# Side-chain swaps in a minibinder for a DUF2239 protein

The target is a DUF2239 domain-containing protein.

Target sequence: MTGHCTAFHDNTRIAQGTRSELVAALRGREDGLLVFEDATGKIVDLDWRGEPEATAPAPPPRKRGRPKLGVVPREVTLLPRHWEWLNRQPGGASRALRRLVDDARKADGGRSARRAAQERTYRFLSAIAGDFPHFEEATRRLFADDPDGFASTIAGWPVDVQQYAKTLLQPPEGDEP

Starting binder: MTDEEAIERFEEIDREAAAEGRDLNPDDFTDNFFHFRDNFELFLRYHRLFVEFLREQQRRRRQ

Predicted starting complex, target first:
């Protein structure tokens, strides 16, 4: 839902949080700042003019009284024939959809997650480390799905850059059964 | 794509960014060129050209 971002200054991680949290924490210190969205590795342009107070307590988002089931409601749009089939499945549409998604994840063998991790890591590196020694070799190792070679290649880079790159390369938390 | 065609594309992307009131950044390269990643050496070549293009734009702004 709300994306988390990581802010860098001079190759040092100086803050993490939502866009609103970073604006609040870093206002007045915008110069030389690079902010990345953790989920995508994309550069974030923070809106320093935003009025955080204008959001006096927004009504709570949807009630979250649902307990420890580990499910999060989301609206999805499917074709009518998809809903017809899902609603007929044992346990109803939500359970059927979760099972289908789990089955697809197993069948994919993690390739989609690995590709997404490689892309977000590349975006981060191209933004902050394009001038670093061995950048091209690191990128080569990254796309060759060689994480140990990648880690070795970047070992001389600033430590916060290395750490965030390794974090981005990992699969997102919460995807595990 | 030739190097000259890639540079023309960079200039086009730079004009688009300027029309939006922003400076060119590394995601502009990735958004437009990531599809070349399967031809990895060509992808890296275009990335090097983009880095030089970006530096030249920054140098001009300082003058």
């Amino acid at each position: 839902m709300t994306g988390h971002c990581t802010a860098f200054h001079d190759n040092t991680r100086i803050a993490q949080g939502t866009r609103s949290e970073l604006v609040a924490a870093l206002r007045g210190r915008e110069d030389g700042l690079l902010v990345f969205e953790d989920a995508t590795g994309k550069i974030v342009d923070l809106d320093w003019r935003g009025e955080p107070e204008a959001t006096a307590p927004a009504p709570p988002p949807r009630k979250r009284g649902r307990p420890k089931l580990g499910v999060v409601p989301r609206e999805v749009t499917l074709l009518p024939r998809h809903w017809e089939w899902l609603n007929r499945q044992p346990g109803g549409a939500s359970r059927a959809l979760r099972r289908l998604v789990d089955d697809a994840r197993k069948a994919d063998g993690g390739r989609s997650a690995r590709r997404a991790a490689q892309e977000r890591t590349y975006r981060f590196l191209s933004a902050i480390a394009g001038d670093f020694p061995h950048f091209e070799e690191a990128t080569r190792r990254l796309f060759a799905d060689d994480p140990d070679g990648f880690a070795s290649t970047i070992a001389g880079w600033p430590v916060d850059v290395q750490q965030y790159a390794k974090t981005l390369l990992q699969p997102p938390e919460g995807d595990e059964p | 794509m030739t190097d000259e065609e890639a540079i023309e594309r960079f200039e086009e992307i730079d004009r688009e960014a300027a029309a939006e009131g922003r400076d060119l950044n590394p995601d502009d390269f990735t958004d437009n060129f990531f599809h070349f990643r399967d031809n990895f050496e060509l992808f890296l070549r275009y990335h090097r050209l983009f880095v030089e293009f970006l530096r030249e734009q920054q140098r001009r702004r300082r003058q």

Every structure and every effect of a swap described here is inferred from computer prediction, not measured.

## 1. What do D23P and L44F do together?

This mutant is predicted to bind far better than the start and becomes the baseline. In binder helix 3, Phe44 keeps leucine's contacts with target Glu136 and Thr139 and also reaches Phe135. Loop position 23 has no steady target contact either way. The larger ring may fill the surface better, though proline could also help by stiffening the loop.

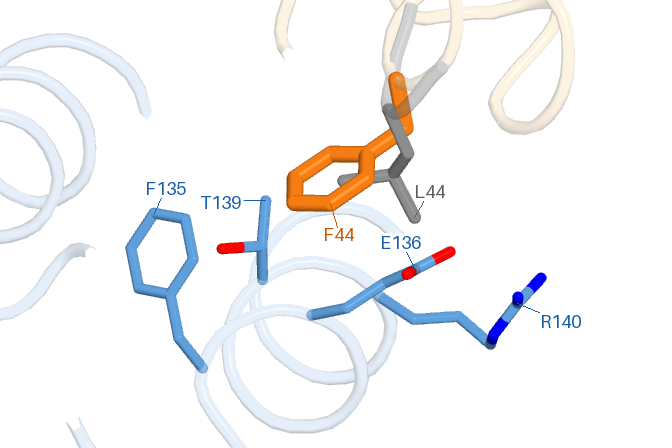
L44F, with the old side chain gray, the new one orange, and target Phe135, Glu136, Thr139 and Arg140 blue. Only one of the repeated predictions is pictured each time, with dashes for its possible hydrogen bonds; only those that persist from model to model count as bonds in the text.

## 2. How does H47R fare in helix 3?

It comes out ahead in the prediction and is carried forward. Like histidine, arginine hydrogen-bonds to target Tyr122 and rests against Phe135, but it adds hydrogen bonds to the side chain and backbone of Ser126. Its longer reach and extra donors probably explain the gain.

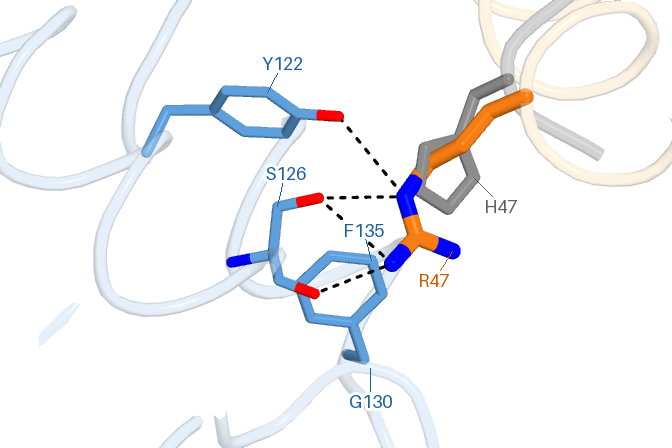
H47R beside target Tyr122, Ser126 and Phe135.

## 3. What follows from F44R?

Computed binding goes down sharply. Arginine forms a salt bridge with target Glu136 but leaves Phe135 and Thr139, while binder Pro26 and Phe34 lose target Ala127 and Tyr122, respectively. A long, charged side chain here seems to unsettle the wider interface.

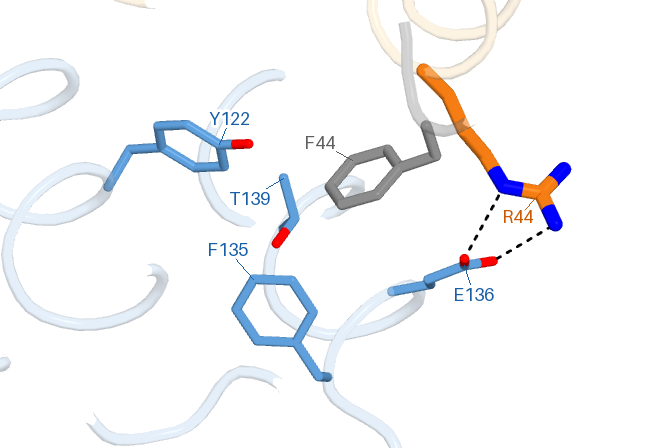
F44R near target Phe135, Glu136 and Thr139.

## 4. What if D27N, F34R and R47P are combined?

The mutant underperforms badly in silico, with no reliable placement on the target. In helix 2, the swaps remove the charge paired with target Arg123 and the ring lying against Glu119, Tyr122 and Phe143. Proline cannot supply arginine's hydrogen bonds and may distort helix 3. Any of these could contribute.

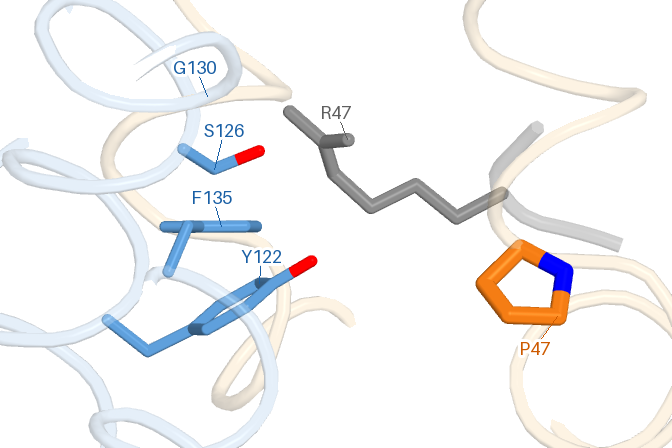
R47P, laid onto the baseline's pose, with target Tyr122, Ser126 and Phe135.

## 5. Does F40H change anything?

Predicted binding is about level, and the baseline stays. In helix 3, histidine keeps the contact with target Arg140 but gives up Glu136 and Thr139. Binder Phe44 also leaves target Phe135, and binder Arg47 loses its hydrogen bond to target Tyr122, so these contacts appear dispensable here.

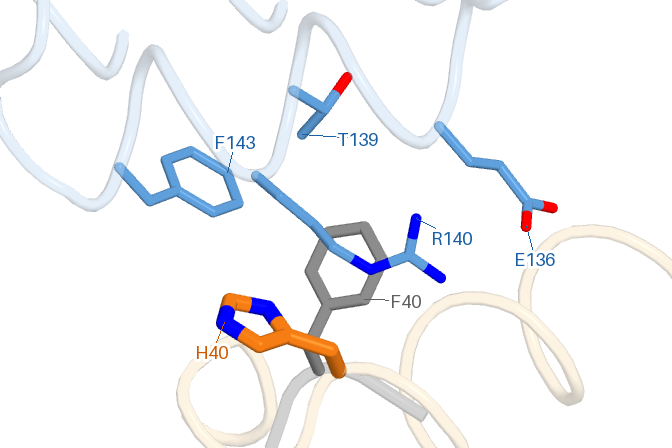
F40H among target Glu136, Thr139, Arg140 and Phe143.

## 6. Where do D27E, R37H and F40P lead?

They are computed to be strongly unfavorable. Binder Glu27 still meets target Lys42 and Ile43 but lacks aspartate's salt bridge to Arg123. In helix 2, His37 touches target Arg115 and Phe143, easing a close approach of positive charges, while binder Pro40 retains only target Arg140. The broken bridge or a proline within a helix may be responsible.

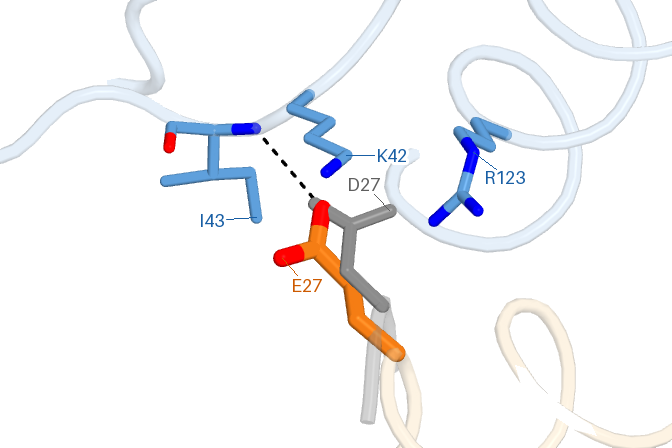
D27E with target Lys42, Ile43 and Arg123.

## 7. How do F43L, F44Q and E52R compare with the baseline?

They roughly tie with it in the prediction and are not kept. Along helix 3, Leu43 holds target Phe143 but loses Tyr122, Gln44 touches only target Glu136, and position 52 still has no lasting contact. Binder Pro26 gains target Ser126, while binder Arg47 loses some hydrogen bonding. The contacts do not explain why these losses cost so little.

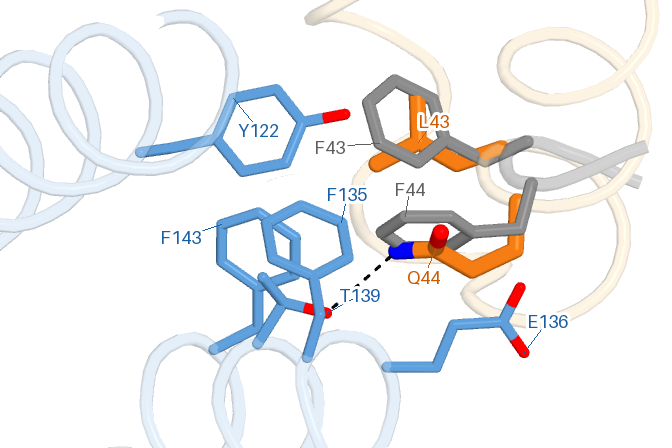
F44Q and F43L facing target Tyr122, Phe135, Glu136 and Phe143.

## 8. What is the effect of D31E in helix 2?

The mutant is predicted to bind much worse. Both aspartate and glutamate form salt bridges with target Lys42 and Arg123, so the contacts offer no explanation. The extra methylene may make the same pairing more strained.

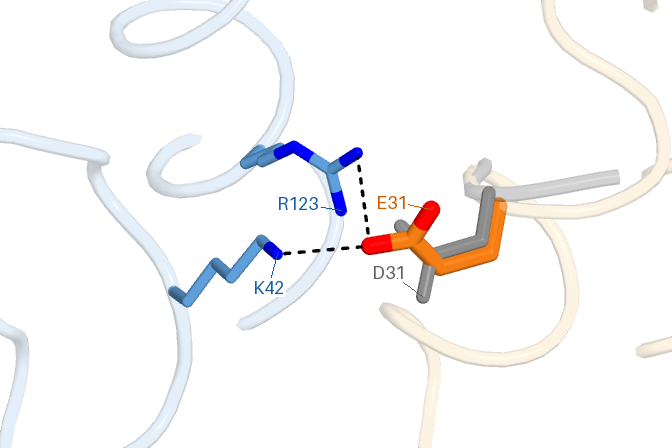
D31E next to target Lys42 and Arg123.

## 9. What happens with F40R and F44R?

The pair comes out far behind in the prediction, and no dependable complex emerges. The baseline's rings cover target Phe135, Glu136, Thr139 and Arg140. F44R is already damaging alone, and another positive charge near target Arg140 may add repulsion.

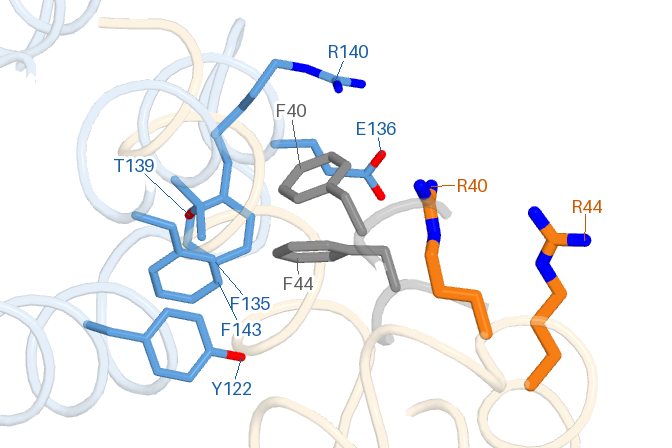
F40R and F44R, overlaid on the baseline's pose, near target Phe135, Glu136, Thr139 and Arg140.

## 10. How does F43L fare alongside R48L?

Computed binding goes down. Binder Leu43 keeps target Tyr122 but loses Phe143, and Leu48, also in helix 3, gives up the salt bridge to target Glu136. Binder Phe40 and Phe44 shed some packing too. Since F43L is tolerated in mutant 7, the missing bridge is a plausible cause, though it is not isolated.

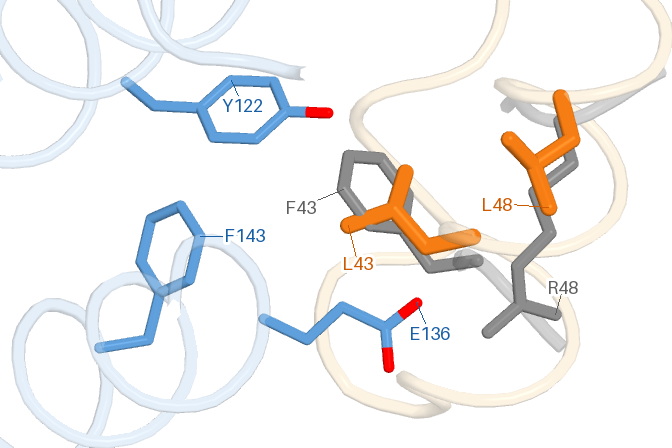
F43L and R48L with target Tyr122, Glu136 and Phe143.

## 11. What comes of R37V, F44R and R47Y?

This mutant is predicted to bind far worse, and its position on the target is uncertain. F44R might suffice to explain that. The other swaps replace binder Arg37, which leans on target Phe143, and binder Arg47, whose hydrogen bonds to target Ser126 a tyrosine may not reproduce.

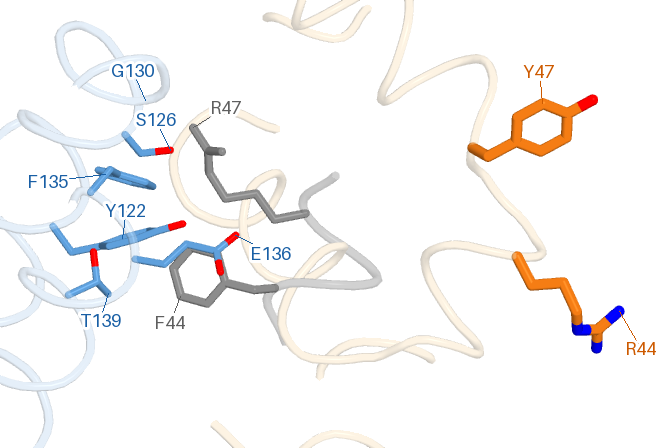
R47Y and F44R, placed in the baseline's pose, by target Tyr122, Ser126, Phe135 and Glu136.

## 12. What about F34L with F43G?

They underperform by a wide margin in silico, leaving no trustworthy bound structure. In the baseline, both rings press against target Tyr122 and Phe143, from helices 2 and 3. Shrinking both probably hollows out this hydrophobic cluster, and glycine may also loosen its helix.

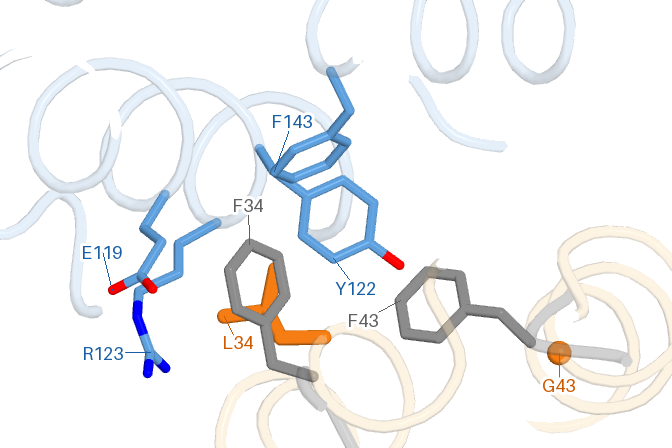
F34L and F43G beside target Glu119, Tyr122 and Phe143.

## 13. How do F29H and F44Y affect the prediction?

Computed binding falls steeply, and the binder cannot be placed with confidence. Phe29 in helix 2 only grazes target Tyr122, so it may mainly support the binder's fold. Tyrosine at 44 adds a hydroxyl that may fit poorly near target Phe135, Glu136 and Thr139. The two effects cannot be separated.

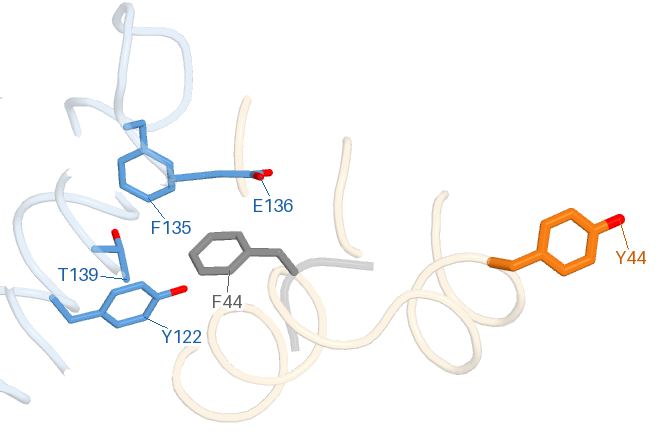
F44Y, superimposed on the baseline's pose, with target Phe135, Glu136 and Thr139.

## 14. What does D27Y do when paired with F43L?

The combination is computed to be highly unfavorable, with no clear binding arrangement. Binder Asp27 normally touches target Lys42, hydrogen-bonds to the Ile43 backbone and pairs with Arg123. A bulky, neutral ring seems ill suited there, although trimming binder Phe43 may contribute.

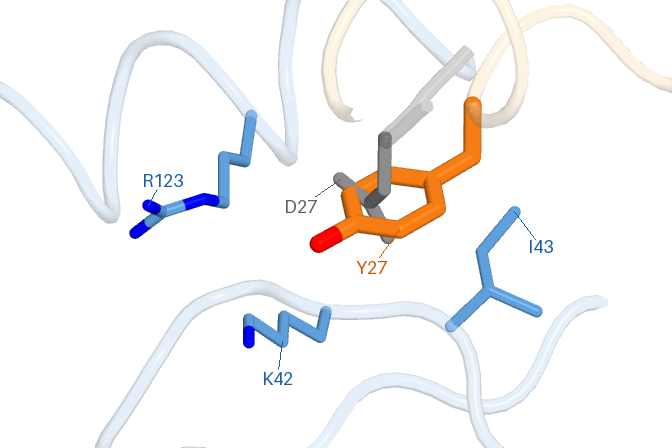
D27Y near target Lys42, Ile43 and Arg123.

## 15. Where do P23K and F43V leave the design?

It comes out behind in the prediction. Loop position 23 still makes no steady contact, while binder Val43 merely brushes target Tyr122 and misses Phe143. Among other shifts, binder Asp31 loses its salt bridge to target Lys42. Valine may be too short, or the loop may benefit from proline's rigidity.

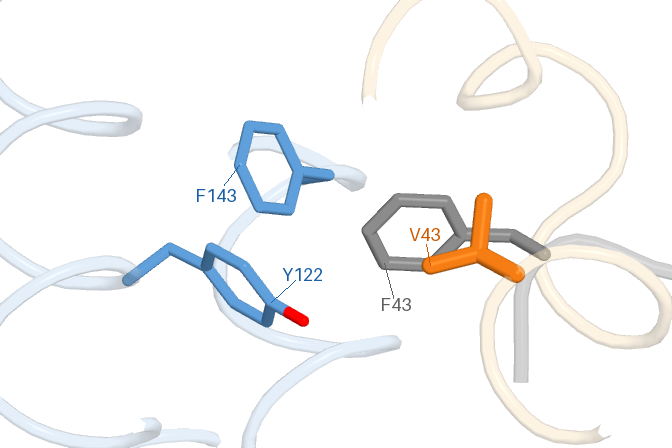
F43V opposite target Tyr122 and Phe143.

## 16. What results from F40L, E52A and Q58E?

The mutant outperforms the baseline in silico and replaces it. Binder Leu40 keeps target Arg140 and trades Glu136 and Thr139 for Phe143, which binder Phe43 releases. Binder Phe44 exchanges target Phe135 for Arg140, and binder Arg47 drops its hydrogen bond to target Tyr122. The repacking may help, but so may the helix 3 swaps at 52 and 58, despite having no steady target contact.

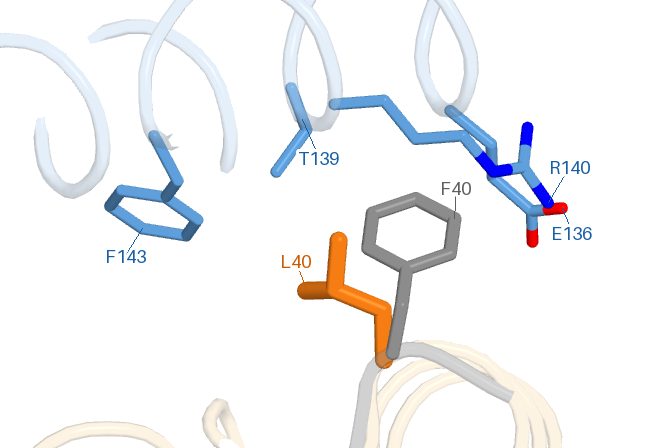
F40L amid target Glu136, Thr139, Arg140 and Phe143.

## 17. How do T30Y, F43N and R47Y play out?

They are predicted to bind far worse, and the modelled complex is unreliable. Thr30 in helix 2 sits against target Tyr122 and Arg123, where tyrosine may be too large. Binder Asn43 replaces a nonpolar partner of target Tyr122, and binder Tyr47 replaces the arginine bonded to target Ser126. No single swap can be blamed.

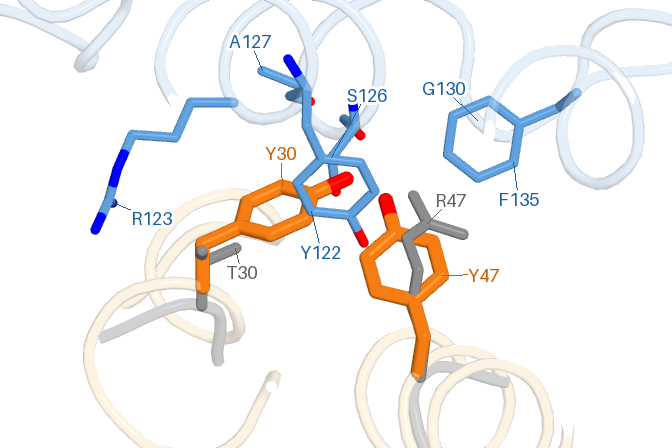
R47Y and T30Y, mapped onto the baseline's pose, with target Tyr122, Arg123, Ser126 and Phe135.

## What does this target want from a binder?

Mutant 16 is the best overall and is predicted to bind far better than the start. It carries D23P, F40L, L44F, H47R, E52A and Q58E.

Final sequence: MTDEEAIERFEEIDREAAAEGRPLNPDDFTDNFFHFRDNLELFFRYRRLFVAFLREQERRRRQ

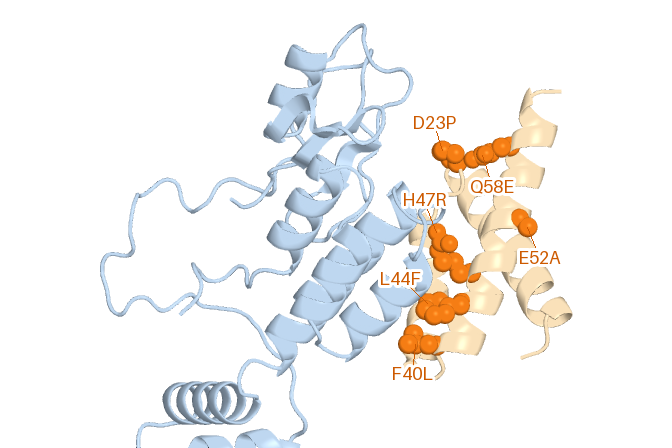
The whole final complex, with the target pale blue, the binder pale orange and side chains that differ from the start as orange spheres.

In binder helix 2, the predictions favor short acidic side chains, Asp27 and Asp31, facing target Lys42 and Arg123. Even glutamate is strongly disfavored at 31. Binder Thr30, Phe34 and Phe43 cover the patch around target Tyr122 and Phe143, which appears to want sizable nonpolar residues at 34 and 43.

In helix 3, they favor Arg47 hydrogen-bonding to target Ser126, the only gain traced to a single swap. Leu40 and Phe44 pack around target Thr139 and Arg140, though each arrives with other swaps, and histidine at 40 and, in one combination, glutamine at 44 are tolerated. Binder Glu41, Arg48 and Arg55 form salt bridges with target Arg140, Glu136 and Asp131, respectively, but none is tested alone.

The predictions argue against arginine at 44, despite its salt bridge. Less certainly, since the swaps come in groups, they disfavor replacing binder Asp27, shrinking positions 34 and 43 together, and putting proline or glycine into helix 3.